# Mutating a nanobody against Peptidase E

The target was Peptidase E from the Bacteroidota/Chlorobiota group, possibly just one domain of it. The binding site lay mostly across β-strands, with contributions from loops and helical residues. It was rich in glutamate and aspartate, mixed with tyrosines, leucines and a few basic side chains.

Target sequence: MINILTIISFLFAHKFYVSVSYIEYDNERKAIEVQKKIFFDDLEFVIKEKHNLSSFDILKSEKDTVDKYIESYLYENILFDIDGIKRKINYLGHEHLNGTINCYFEVLEVDKFENFLIKDTSLFSAFDSQENLIYLEMDNNLYTIRLKYPKTSEEIRLKH

Starting nanobody (VHH, 118 residues): QVKLEESGGGLVQAGGSLRLSCAASGSTSSINVIGWFRQAPGKEREFVADIFLGRGSTYYADSVKGRFTIYRDNYKNTVYLQMNSLKPEDTAVYYCNARILPTKTKYWGQGTQVTVSS

Every structure and binding effect described here was predicted by computer, not measured. Residues are numbered sequentially along each chain, without an antibody numbering scheme. All mutations were in the nanobody, and each mutant was compared with its parent, the best design up to that point.

## CDR2 and the surface around target Y91

When S57W was modeled, the complex with the target was destabilized. The serine had only grazed target Y91, whereas the tryptophan lay against both Y91 and E71. Nearby, binder R55 gained contact with target D64 but lost its salt bridge to E71. The large ring may have cost more by disturbing that charge pair than it returned in packing, and S57 stayed.

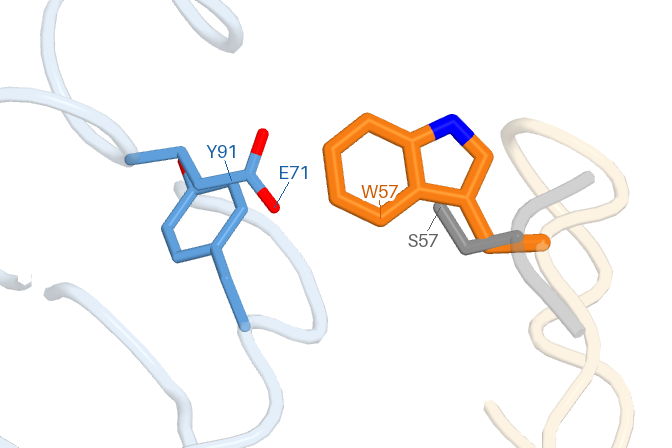
S57W beside target E71 and Y91, with the old side chain in gray, the new one in orange and target residues in blue. The close-ups each come from a single predicted structure, whose polar contacts are dashed; the description keeps to bonds found in a majority of the models.

For Y59S, predicted binding held about steady. The tyrosine had rested against target N90 and hydrogen bonded to the backbone of Y91. Serine made a hydrogen bond to N90 instead, and binder F47 lost contact with target E109. The new bond may have offset those losses, but the parent was kept.

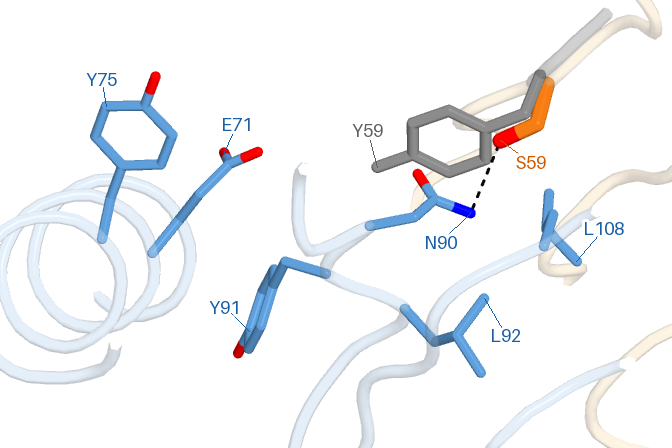
Y59S with target E71, Y75, N90, Y91, L92 and L108.

According to the prediction, G56R would make binding stronger. Neither glycine nor arginine held a consistent contact with the target from this CDR2 position, so the contacts did not explain the gain. One possibility is longer-range attraction between the added positive charge and the acidic site. G56R was carried forward.

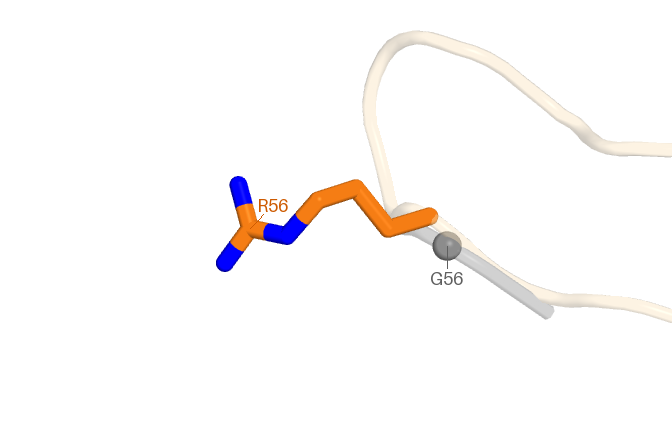
G56R, with no target residue near enough to be drawn.

## CDR3, CDR1 and the acidic strands

Predicted affinity for the K106R mutant went down sharply. In CDR3, the lysine had formed salt bridges with target D26 and E33 while lying against D26 and R29. Arginine kept both bridges and added one to target E24, but no longer touched R29. Its broader charged group may have fitted this parent less well, although the contacts hardly accounted for so large a drop. The mutant was set aside.

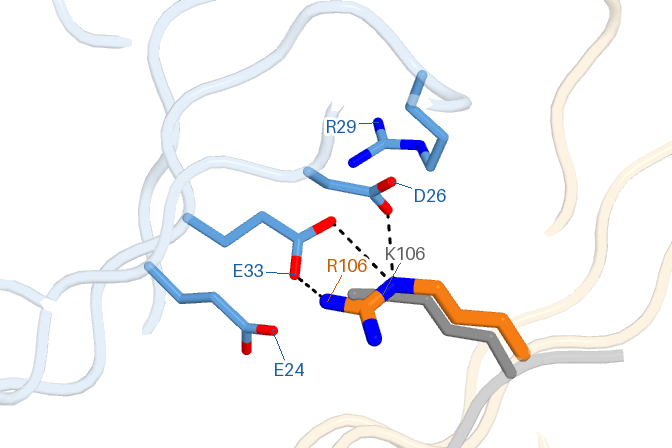
K106R with target E24, D26, R29 and E33.

Modeling I31N gave a more stable complex. The CDR1 isoleucine had no regular partner, while asparagine hydrogen bonded to target E95. An amide can donate a hydrogen bond to a carboxylate, which probably made it the better neighbor. Elsewhere, binder F52 and R55 gained packing with target Y104 and L92, respectively, and binder S57 bonded to the L92 backbone. Binder R99 stopped pressing against target R29. I31N joined G56R in the parent.

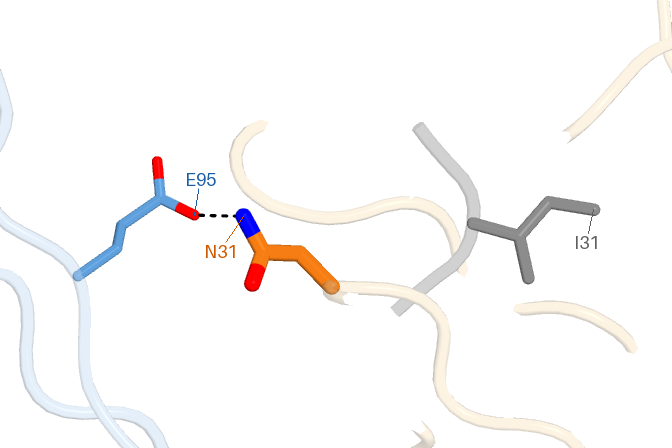
I31N and target E95, with the old binder superimposed on the new pose.

For R99T, computed binding was roughly unchanged. The CDR3 arginine had bridged to target E33 and E106, while also sitting close to the like charge of target R29. Threonine made no lasting contact, and the nanobody shifted. Its framework gained a salt bridge from R45 to target E28, along with packing from F37 and F47 onto target E28 and R29. Binder E44 lost its bridge to target K30, and F47 left target L108 and E109. The rearrangement and the relief of repulsion may have compensated for the missing bridges. The parent retained R99.

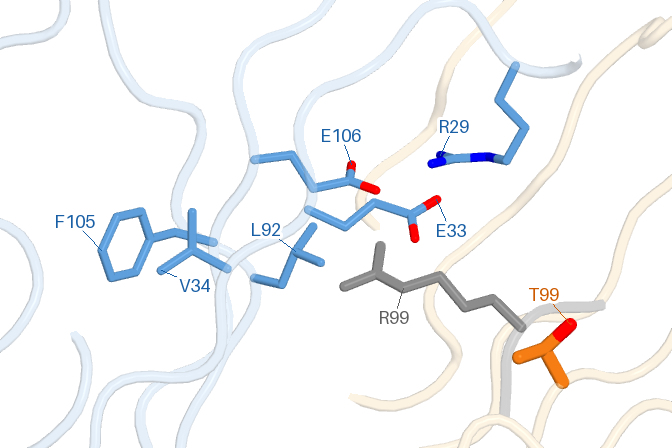
R99T with target R29, E33, V34, L92, F105 and E106.

## CDR2 and CDR3 around target L92 and Q35

On this prediction, G54S would make little difference to binding. The CDR2 glycine had no stable contact, and serine only brushed target K63. Binder F52 lost its packing with target Y104, as did binder R55 with target L92, which suggested that those two contacts were worth little here. The mutation was not kept.

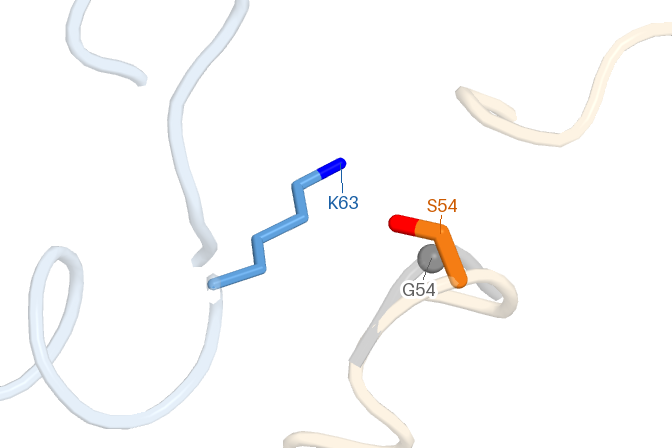
G54S next to target K63.

Predicted affinity for the mutant combining D50G, S57N and P102L fell steeply. In CDR2, D50G removed a salt bridge to target R29, along with an unfavorable approach to target E106. S57N moved a hydrogen bond from the target backbone at L92 to that at Y91. In CDR3, P102L gave up a backbone hydrogen bond to target Q35 for glancing contacts with E95, L97 and Y104. Packing around target L92 was also reshuffled. Losing the R29 bridge or the Q35 bond could have mattered, but no single mutation could be blamed, and none was retained.

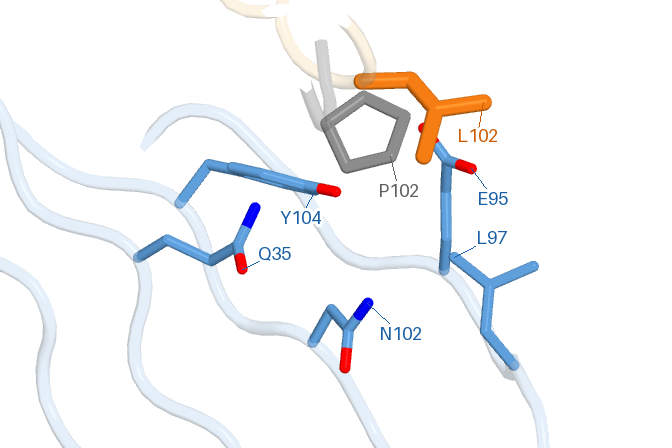
P102L with target Q35, E95, L97, N102 and Y104.

When P102A, K104R and K106R were modeled together, the complex was stabilized. All three sat in CDR3. Alanine preserved the backbone hydrogen bond that proline had made to target Q35. Binder position 104 exchanged a salt bridge to target E137 for packing against Y22 and Q35, plus a hydrogen bond to Q35. Binder R106 kept the bridges to target E24, D26 and E33 that lysine made in this parent, though without its packing on D26 and R29.

The pose also moved. Binder N31 settled against target E95 and Y104, and binder F37 against target E28, while binder E44 let go of target K30 and binder F47 of target L108 and E109. Since K106R alone had been strongly unfavorable in an earlier parent, its effect either depended on context or was outweighed here. All three mutations passed into the parent.

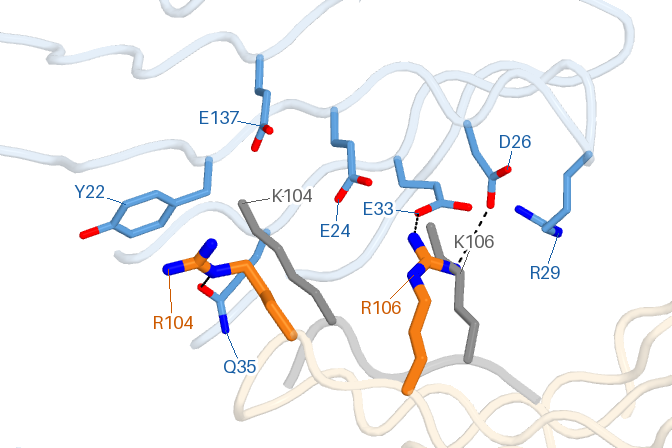
K106R and K104R with target Y22, E24, D26, R29, E33, Q35 and E137.

## The CDR3 arginines

For R99A, predicted binding was much lower. The arginine had lain against target E33 and formed salt bridges with E33 and E106, neither of which a methyl group can supply. The mutant could not be placed reliably on the target, so its contacts were unknown. Loss of charge alone was an incomplete explanation, because R99T had been tolerated earlier. Perhaps this parent, already shifted toward target E28, had less to gain by rearranging, or perhaps threonine supported the loop better than alanine. R99 remained.

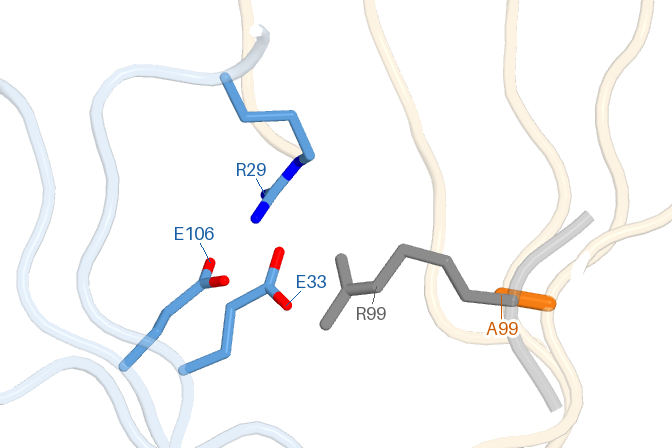
R99A with target R29, E33 and E106.

The calculation indicated that R106L would make binding far weaker. Arginine had paired with target E24, D26 and E33, while leucine found no consistent partner. Binder R104 also lost its hold on target Q35, and binder R55 its bridge to target D67, although binder S30 gained a hydrogen bond to target K63. A hydrocarbon side chain probably left the acidic cluster without a countercharge. The parent kept R106.

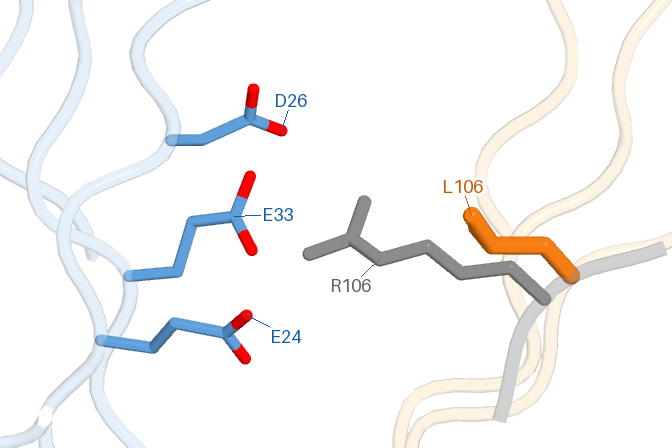
R106L with target E24, D26 and E33.

Predicted affinity for the R104F mutant went down. Phenylalanine preserved the packing against target Y22 and Q35 and reached E24 as well, but could not replace the hydrogen bond to Q35. Arginine offers a flat surface, hydrogen bond donors and positive charge together, and the ring's surface alone seemed a poorer match for this polar patch. R104 was retained.

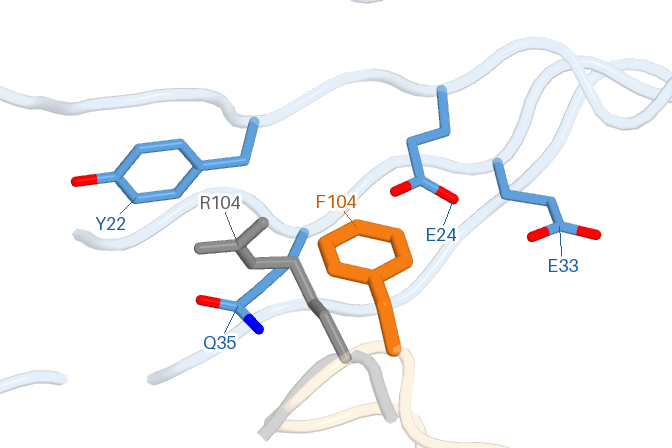
R104F with target Y22, E24, E33 and Q35.

## Across the CDR loops

With N31W, D50Y and F52S, the modeled complex was greatly destabilized. In CDR1, tryptophan still lay against target E95 and Y104 but lacked the hydrogen bond to E95. In CDR2, Y50 traded the salt bridge with target R29 for packing against L92, E106 and L108 and a hydrogen bond to E106. Binder S52 scarcely reached target L92, where phenylalanine had covered L92 and G93. The pose shifted, and binder R45 and R55 lost their bridges to target E28 and D67, while binder R99 gained one to target E24. The added aromatic contacts apparently could not repay these combined losses, and the parent stood.

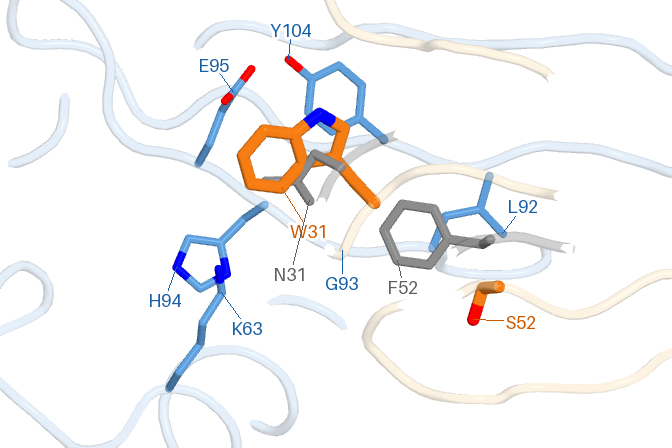
N31W and F52S with target K63, L92, G93, H94, E95 and Y104.

For the combination of S57N, R99M and L101V, expected binding was far lower. In the parent, S57 had lightly touched target Y91 and L92, R99 had bridged to target E33 and E106, and L101 had rested on target Y104 while its backbone bonded to Q35. No trustworthy pose emerged for the mutant. Removing the charge at binder position 99 was a plausible cause, given R99A in the same parent, but the other mutations could have contributed. The set was discarded.

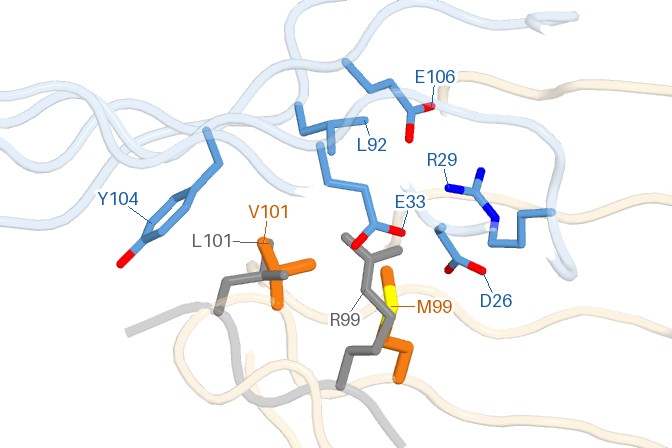
R99M and L101V with target D26, R29, E33, L92, Y104 and E106.

Together, N31F, R99K and R104Y were predicted to make binding much weaker. Binder F31 lost the asparagine's contacts with target E95 and Y104, although its neighbor N32 picked up a hydrogen bond to E95. Binder K99 kept the bridge to target E33 and stayed near R29, but lost E106. Binder Y104 touched target Y22 without engaging Q35. Each position thus surrendered a polar interaction, though their separate costs were unresolved. The parent was unchanged.

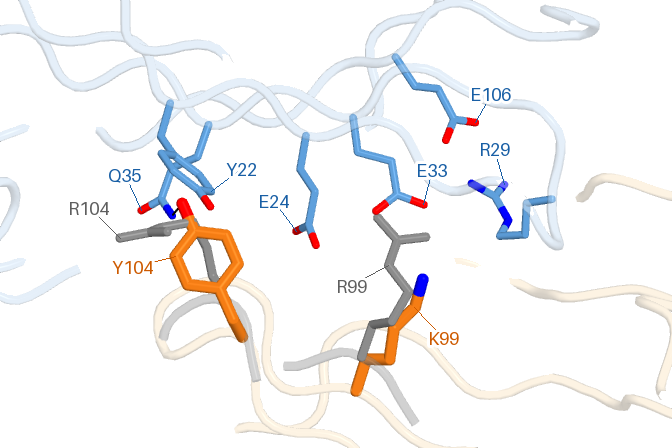
R99K and R104Y with target Y22, E24, R29, E33, Q35 and E106.

## The whole interface

The best design carried I31N, G56R, P102A, K104R and K106R. It was predicted to bind far better than the starting nanobody, with a confidently modeled interface.

Final sequence: QVKLEESGGGLVQAGGSLRLSCAASGSTSSNNVIGWFRQAPGKEREFVADIFLGRRSTYYADSVKGRFTIYRDNYKNTVYLQMNSLKPEDTAVYYCNARILATRTRYWGQGTQVTVSS

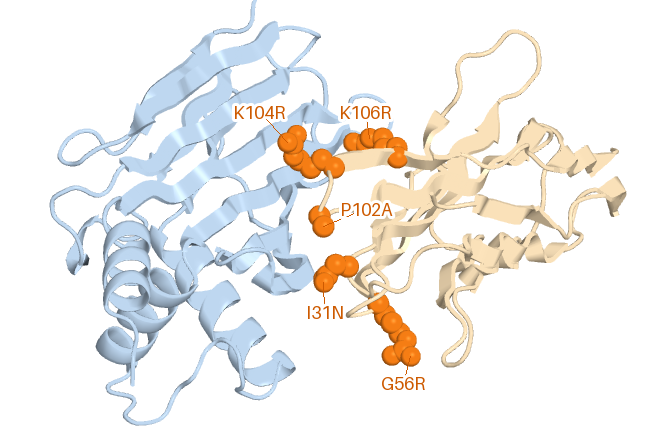
The final complex, with the target in pale blue, the binder in pale orange and side chains that differ from the start as orange spheres.

The predictions favored a positively charged CDR3 facing the acidic strands, with R106 against target E24, D26 and E33, and R99 against target E33 and E106. Target Q35 was held by the side chain of binder R104 and the backbones of L101 and A102. In CDR1, they favored a small hydrogen bond donor at position 31, opposite target E95.

In CDR2, arginine was preferred at position 56 despite having no direct partner. The best model also kept acidic D50 against target R29, aromatic F52 over target L92 and G93, and basic R55 beside target D67 and E71. Binder F37, R45, F47 and Y59 gathered around the target's E28 and R29 loop. The individual worth of these retained contacts was not isolated.

The predictions argued against removing charge from this CDR3, placing tryptophan at binder position 57, or exchanging hydrogen bonds and salt bridges for aromatic bulk. They also favored rechecking a position whenever its surroundings changed, since mutants at binder positions 99 and 106 fared very differently in different backgrounds.